The starting design was a 118-residue nanobody (VHH) directed against a DUF4258 domain-containing protein from an unclassified member of Candidatus Micrarchaeota. Both chains are numbered sequentially, without an antibody numbering scheme.

Target, possibly one domain of the protein: MSVELTNFVKILKSKERKIAYTKHAPKRAETRSMSLGIFESDIKNETPVAVVEQKCESLGERKFDVYYRQASGLYHRYVIVLNETIRLITLMRISKDLQKNLVRKR

Starting design: QVQLVQSGGGLVQAGGSLRLSCAASVRTSGHTVLGWYRQAPGKQRELVADIDVLGQAYYADSGKGRFTISRDNAKNTVYLQMNRLKPEDTAVYYCHALVFAERIEEAWGQGTQVTVSS

The two are predicted to dock like this:
Amino acid sequence: MSVELTNFVKILKSKERKIAYTKHAPKRAETRSMSLGIFESDIKNETPVAVVEQKCESLGERKFDVYYRQASGLYHRYVIVLNETIRLITLMRISKDLQKNLVRKR
Amino acid sequence: QVQLVQSGGGLVQAGGSLRLSCAASVRTSGHTVLGWYRQAPGKQRELVADIDVLGQAYYADSGKGRFTISRDNAKNTVYLQMNRLKPEDTAVYYCHALVFAERIEEAWGQGTQVTVSS
Repeated sequence: MSVELTNFVKILKSKERKIAYTKHAPKRAETRSMSLGIFESDIKNETPVAVVEQKCESLGERKFDVYYRQASGLYHRYVIVLNETIRLITLMRISKDLQKNLVRKR
Repeated sequence: QVQLVQSGGGLVQAGGSLRLSCAASVRTSGHTVLGWYRQAPGKQRELVADIDVLGQAYYADSGKGRFTISRDNAKNTVYLQMNRLKPEDTAVYYCHALVFAERIEEAWGQGTQVTVSS
């Protein structure tokens, strides 16, 4: 049905990849009051509800916007680059009520 | 733009069943999460269940074990089968679509009343 999402899930489950962060990703998480631990748990333990592949100029690398449910009406978007690692570029909260932010309890 | 057309609903006695249907427009550029919310008088609208294009369903606790969500991707239609209905399930039920594309888009159906009498 969604070949893109199915393929992404298969790629993530095909092998254990180390997680890496760009220089700015930890600062972005702190500024946005988001947990890198939740990102790591989502990637390892959860199935995303959607994925959108982005244009990537680098050979051997693929870039994705990946969406994980956190709570009712609340999603996290992770921008990642896949190769032999999972490299987090940035993350943000997506809420259908932009003035209300639901935070996943952890 | 996604448009949602709901059908189903009505009056049923406690213990009964209802099936809600919602057809989404064919024109979508991305992955969708289709689902159902409900709103009882004096309460906030709350999620009942949703389902992604892979058929992965999420259920709120209130209907877990009694409600089943399903979708027909060929028809872009989502269904909510509600069994063993209770008076506390009385609410307006809204179909909901969340479309993940370059920009996230959201659409709502107009709502249908479900009334469960004791």

All structures and binding effects described here were computed estimates and would need experimental confirmation.

The nanobody lay against the target's strands and first helix. In CDR3, Phe100, Leu98 and Ile104 covered a hydrophobic patch formed by target Val49, Ala50, Tyr67, Tyr75 and Ile94, while Glu106 reached target Lys96. CDR1 placed His31 near the target's N-terminus and Val33 on target Val49. CDR2 ran from target Ser2 and Leu5 to Arg69, which formed a salt bridge with binder Asp50. Each round was compared with the baseline, the best design up to that point.

## Round 1: His31Phe

His31Phe made predicted binding weaker. In CDR1, His31 had hydrogen-bonded to target Ser2 and the backbone of Val51, while resting against Leu5, Ala50 and Val51. The variant could not be placed reliably. Phenylalanine kept an aromatic ring but lacked the nitrogens that form such bonds, which may explain the loss. The edit was discarded.

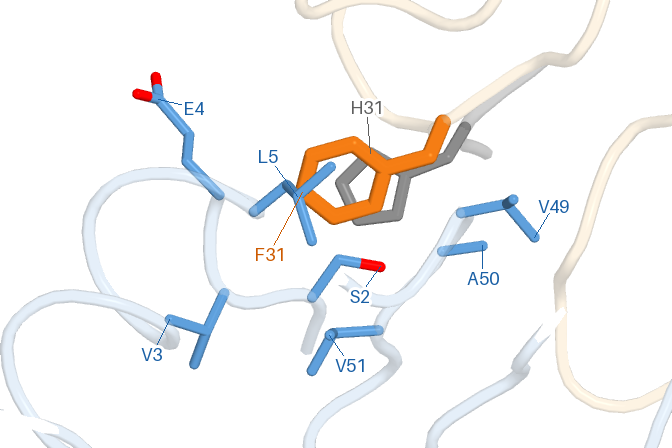
His31Phe near target Ser2, Leu5, Ala50 and Val51, with the old side chain in gray, the new one in orange and target residues in blue. Throughout, dashed lines are the polar contacts of just the one model drawn; only those that persist from model to model count as bonds in the text.

## Round 2: Phe100Pro

Against the target, the Phe100Pro variant was predicted to perform far worse than the baseline. The ring of Phe100 in CDR3 had lain against target Val49, Ala50, Tyr67 and Tyr75, and without it no dependable binding arrangement emerged. Proline probably covered too little of this patch and may also have bent the loop, so phenylalanine stayed.

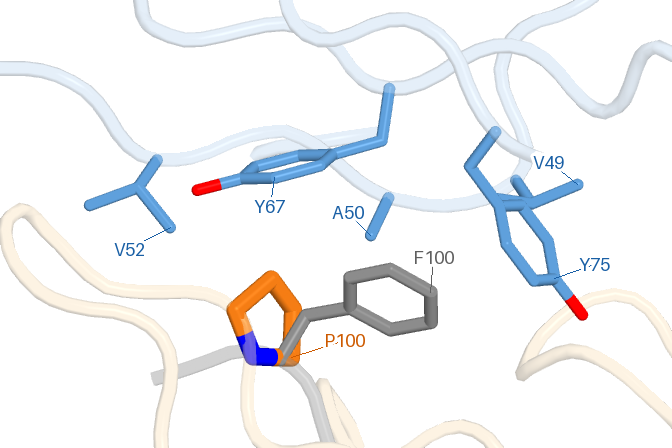
Phe100Pro beside target Val49, Ala50, Tyr67 and Tyr75.

## Round 3: Ala101Val

With Ala101Val, the modelled binder held the target less firmly. Ala101 in CDR3 had only grazed target Val52 and Tyr67, yet the variant's placement became uncertain. Such light contacts did not explain the decline, although a branched side chain might have disturbed the loop next to Phe100. Alanine was retained.

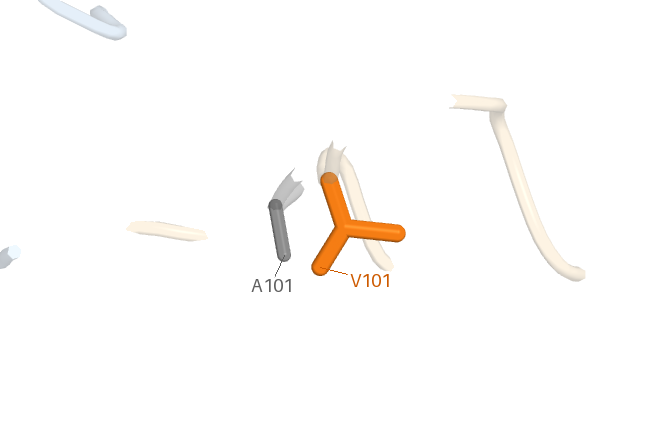
Ala101Val, with no target residue close enough to be drawn.

## Round 4: Phe100Tyr

The Phe100Tyr variant was expected to lose much of its affinity for the target. It added only a hydroxyl to the ring that lay among target Val49, Ala50, Tyr67 and Tyr75, but no convincing complex formed. The site may have had neither room nor a hydrogen-bonding partner for that group. The baseline was unchanged.

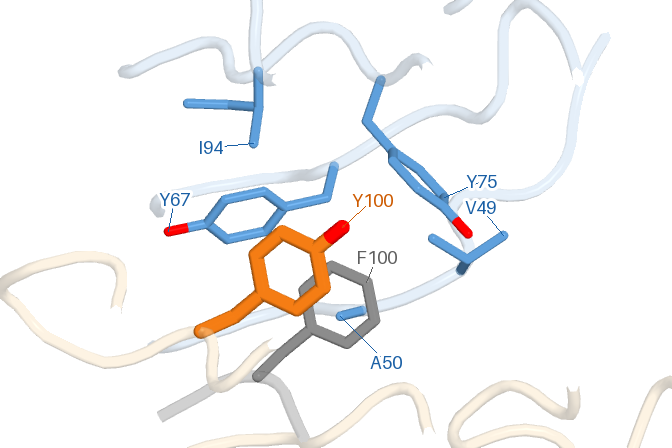
Phe100Tyr among target Val49, Ala50, Tyr67, Tyr75 and Ile94.

## Round 5: Gly55Leu

For Gly55Leu, predicted binding improved greatly relative to the baseline. Neither glycine nor leucine at this CDR2 position made a lasting contact with the target, so direct contacts could not account for the gain. Replacing a flexible glycine may have favored a loop shape that presented its neighbors better. The variant became the new baseline.

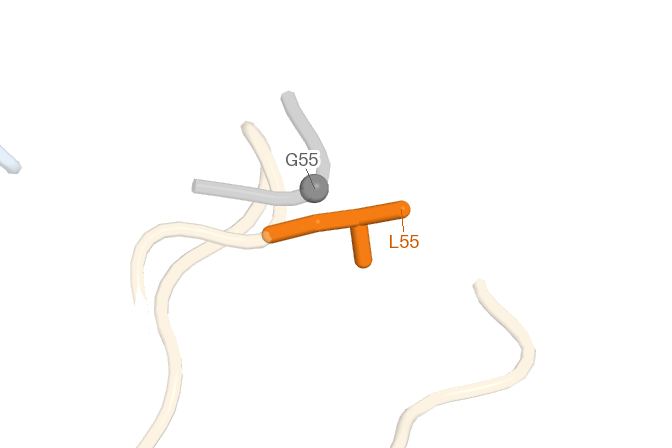
Gly55Leu, with no target residue near enough to appear.

## Round 6: Phe100Gly

Phe100Gly probably left the binder holding the target far less tightly, according to the prediction. The side chain that had joined CDR3 to target Val49, Ala50, Tyr67 and Tyr75 was gone, and the binder found no well-defined position. An uncovered hydrophobic patch and a looser loop were both plausible causes. The edit was rejected.

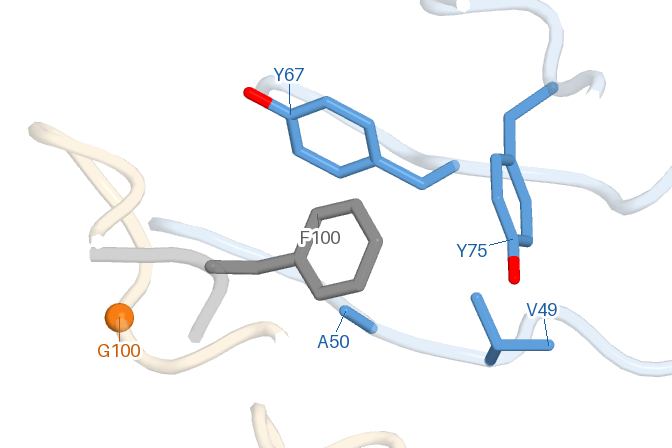
Phe100Gly laid onto the earlier design's pose, beside target Val49, Ala50, Tyr67 and Tyr75.

## Round 7: Leu54Val

Leu54Val made computed binding much weaker. Leu54 in CDR2 had rested on Leu5 in the target's first helix, whereas the variant yielded no trustworthy complex. Valine is also hydrophobic, but it is shorter and branches closer to the backbone, so it may have failed to reach the helix. Leucine was kept.

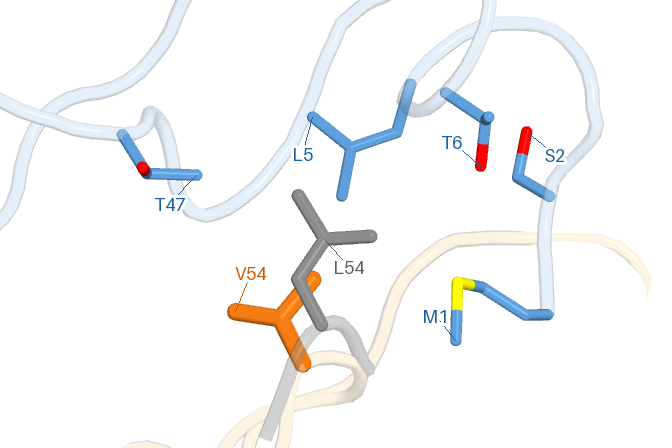
Leu54Val near target Met1, Ser2, Leu5, Thr6 and Thr47.

## Round 8: Phe100Trp

The Phe100Trp variant fared far worse than the baseline in the prediction. Tryptophan offered a larger ring system to target Val49, Ala50, Tyr67 and Tyr75, but how the variant would sit remained unresolved. Since smaller and larger replacements had all lost heavily, the site appeared to fit phenylalanine closely, and Phe100 remained.

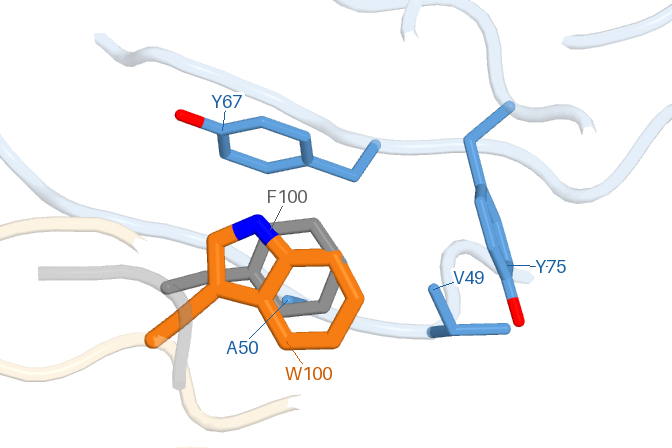
Phe100Trp against target Val49, Ala50, Tyr67 and Tyr75.

## Round 9: Tyr58His

With Tyr58His, the binder was predicted to hold the target more firmly. In the baseline, Tyr58 of CDR2 had leaned on target Arg69 and Ser72; histidine kept only the Arg69 contact. The smaller polar ring may have fitted more comfortably beside the arginine, though no new interaction explained the gain. The edit joined Gly55Leu in the baseline.

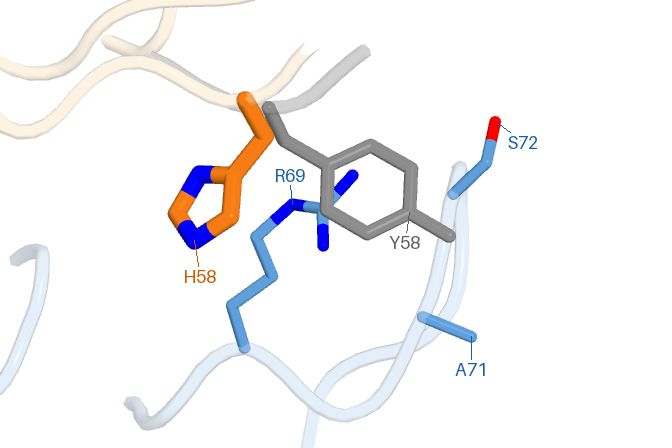
Tyr58His beside target Arg69, Ala71 and Ser72.

## Round 10: Asp52Met

The Asp52Met variant lost a large part of its predicted affinity. Asp52 in CDR2 had sat against target Val49, and with methionine the binder could not be positioned with any certainty. Although a hydrophobic residue might seem a natural partner for valine, this one was perhaps too long for the space or unable to support the loop through hydrogen bonds. It was not carried forward.

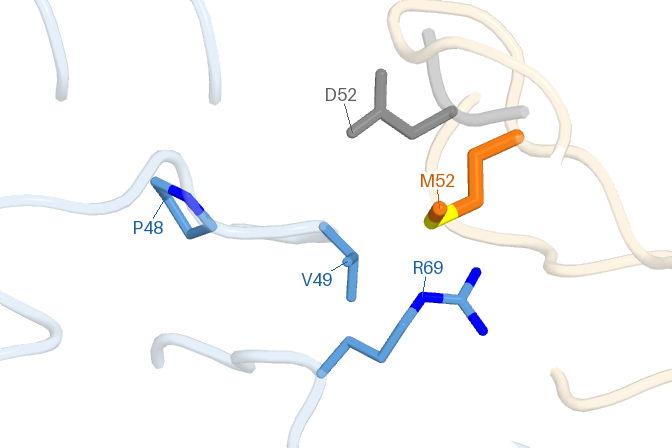
Asp52Met near target Pro48, Val49 and Arg69.

## Round 11: Asp52Ser

For Asp52Ser, modelled binding persisted essentially unchanged. Serine preserved the contact with target Val49. Elsewhere, binder Val33 gained a contact with target Tyr75, while binder Gln56 lost the hydrogen bond it had by then formed to the backbone of target Thr47. Together with the methionine result, this suggested that small size or polarity mattered more than charge. The baseline kept aspartate.

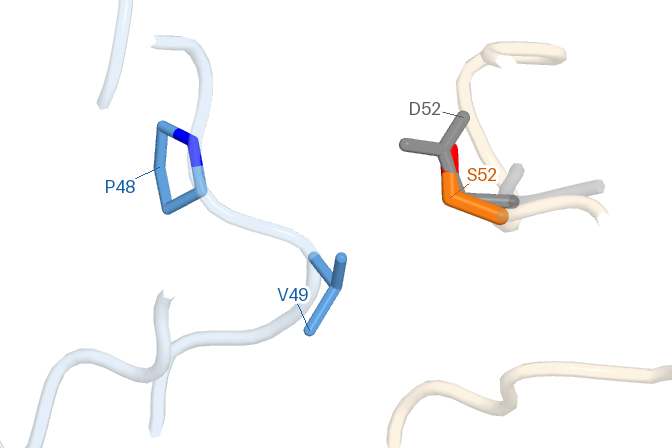
Asp52Ser beside target Pro48 and Val49.

## Round 12: Val53Pro

Val53Pro was predicted to leave the binder attached far less tightly. Val53 of CDR2 lay on target Leu5 in the baseline, whereas proline merely brushed Ser2 and Val49. Binder His31 exchanged its packing on target Val51 for Val52, and binder Gln56 lost both its packing and its hydrogen bond with target Thr47. Proline's rigid backbone may have reshaped the loop and spread the disruption. The edit was dropped.

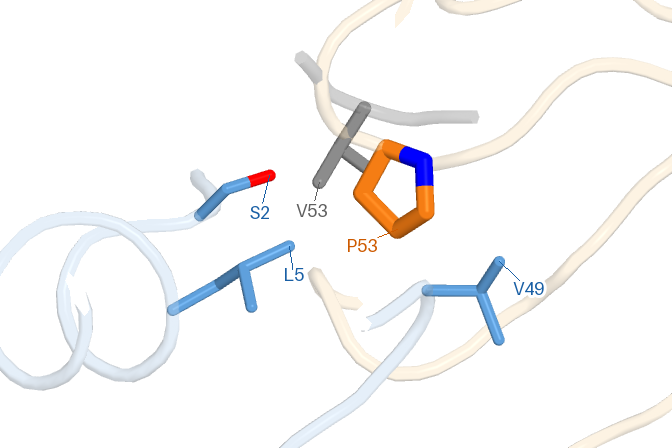
Val53Pro near target Ser2, Leu5 and Val49.

## Round 13: His31Phe

His31Phe, now made on the baseline carrying Gly55Leu+Tyr58His, made predicted binding much weaker. Histidine had rested on target Val51 and hydrogen-bonded to its backbone. Phenylalanine touched target Met1, Leu5, Ala50 and Val51, but the hydrogen bond disappeared and the binder shifted position. As in round 1, a nonpolar ring seemed a poor substitute for that directional bond, even with broader contact. Histidine stayed.

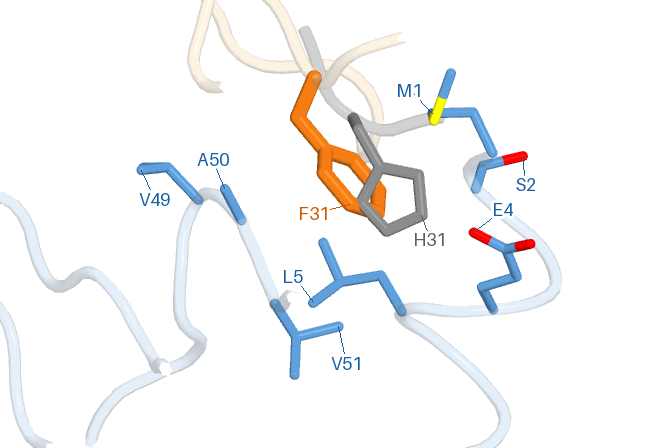
His31Phe among target Met1, Ser2, Leu5, Ala50 and Val51.

## Round 14: Asp50Val

Against the target, the Asp50Val variant was computed to perform far worse than the baseline. Asp50 in CDR2 had formed the salt bridge with target Arg69, and the variant had no credible bound arrangement. Valine presumably left the arginine's positive charge without a partner in the interface. Aspartate was retained.

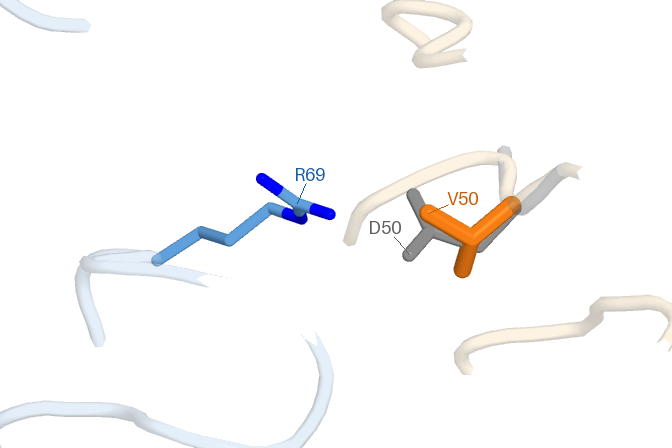
Asp50Val laid onto the earlier design's pose, with target Arg69.

## Round 15: Val53Ala

With Val53Ala, the binder held the target less firmly in the model. Valine had reached target Leu5, but alanine made no persistent contact with the target. A lone methyl group was probably too short for this hydrophobic contact, although the penalty was milder than with proline. The edit was set aside.

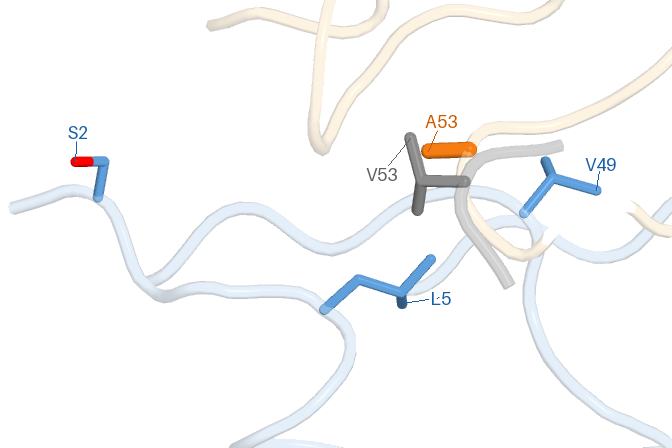
Val53Ala near target Ser2, Leu5 and Val49.

## Round 16: Glu106Phe

The Glu106Phe variant was expected to keep roughly the affinity of the baseline. Glu106 in CDR3 had by this stage formed a salt bridge with target Lys96; phenylalanine lay against target Asp97 and Leu98 instead. Binder Val33 also met target Tyr75, binder Tyr37 met target Lys96, and binder His96 hydrogen-bonded to that lysine's backbone. These contacts may have offset the lost charge pair, but with no net gain the baseline stood.

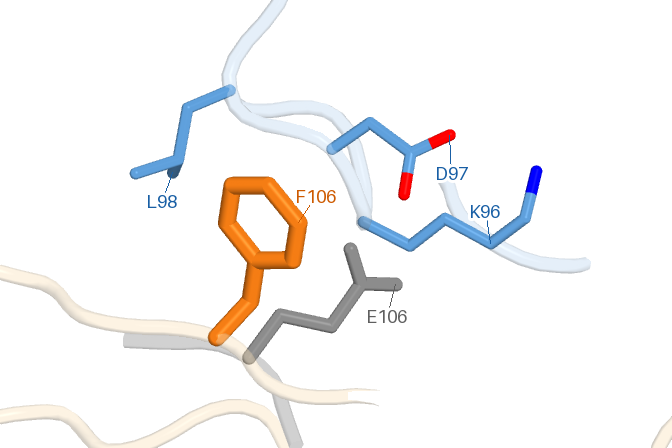
Glu106Phe beside target Lys96, Asp97 and Leu98.

## Round 17: Val53Ile

For Val53Ile, predicted binding stayed about level with the baseline. Where valine had nestled against target Leu5, isoleucine only skimmed Leu5 and Val49. New contacts linked binder Val33 to target Tyr75 and binder Tyr37 to target Lys96, and binder Glu106 hydrogen-bonded to the backbone of target Asp97. These gains, or a branched shape resembling valine's, may explain why isoleucine was tolerated when alanine and proline were not. It was not adopted.

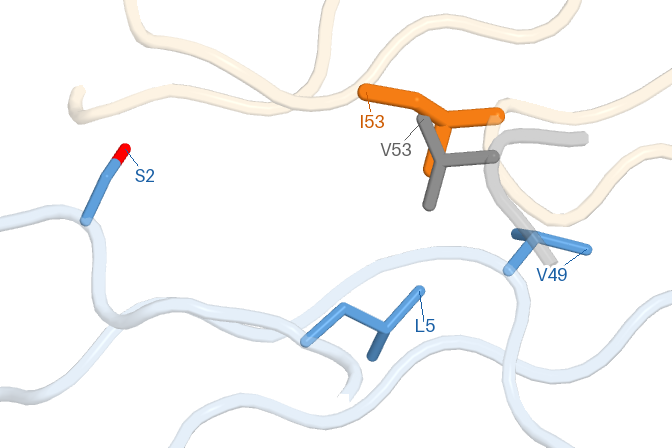
Val53Ile near target Ser2, Leu5 and Val49.

## The resulting design

The best design carried Gly55Leu+Tyr58His, both in CDR2. It was predicted to bind far better than the starting nanobody, and its interface was modelled with confidence.

Final design: QVQLVQSGGGLVQAGGSLRLSCAASVRTSGHTVLGWYRQAPGKQRELVADIDVLLQAHYADSGKGRFTISRDNAKNTVYLQMNRLKPEDTAVYYCHALVFAERIEEAWGQGTQVTVSS

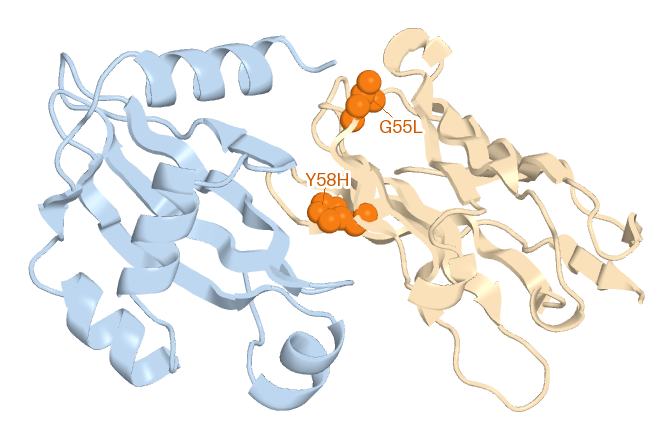
The whole final complex, with the target in pale blue, the binder in pale orange and the side chains changed by Gly55Leu+Tyr58His as orange spheres.

## What the target wanted from a binder

The predictions favored a hydrophobic contact with the target's strands, supported by specific polar interactions. Binder position 100 needed phenylalanine over target Val49, Ala50, Tyr67 and Tyr75. Position 50 favored aspartate opposite target Arg69, and position 31 favored histidine, which could bond to the backbone of target Val51. Facing target Leu5, leucine was preferred at binder position 54 and valine or isoleucine at 53.

Elsewhere on the binder, the predictions favored leucine over glycine at 55, despite its lack of steady target contact, and histidine over tyrosine at 58. Position 52 accepted the small polar aspartate or serine, and 106 accepted glutamate or phenylalanine. Binder Val33, Leu47, Gln56, Leu98 and Ile104 also touched the target but were never varied.

The changes to avoid, on these predictions, were replacing Phe100, removing the polar groups at 31 or 50, shortening the side chains at 53 or 54, and introducing proline at 53, methionine at 52 or valine at 101.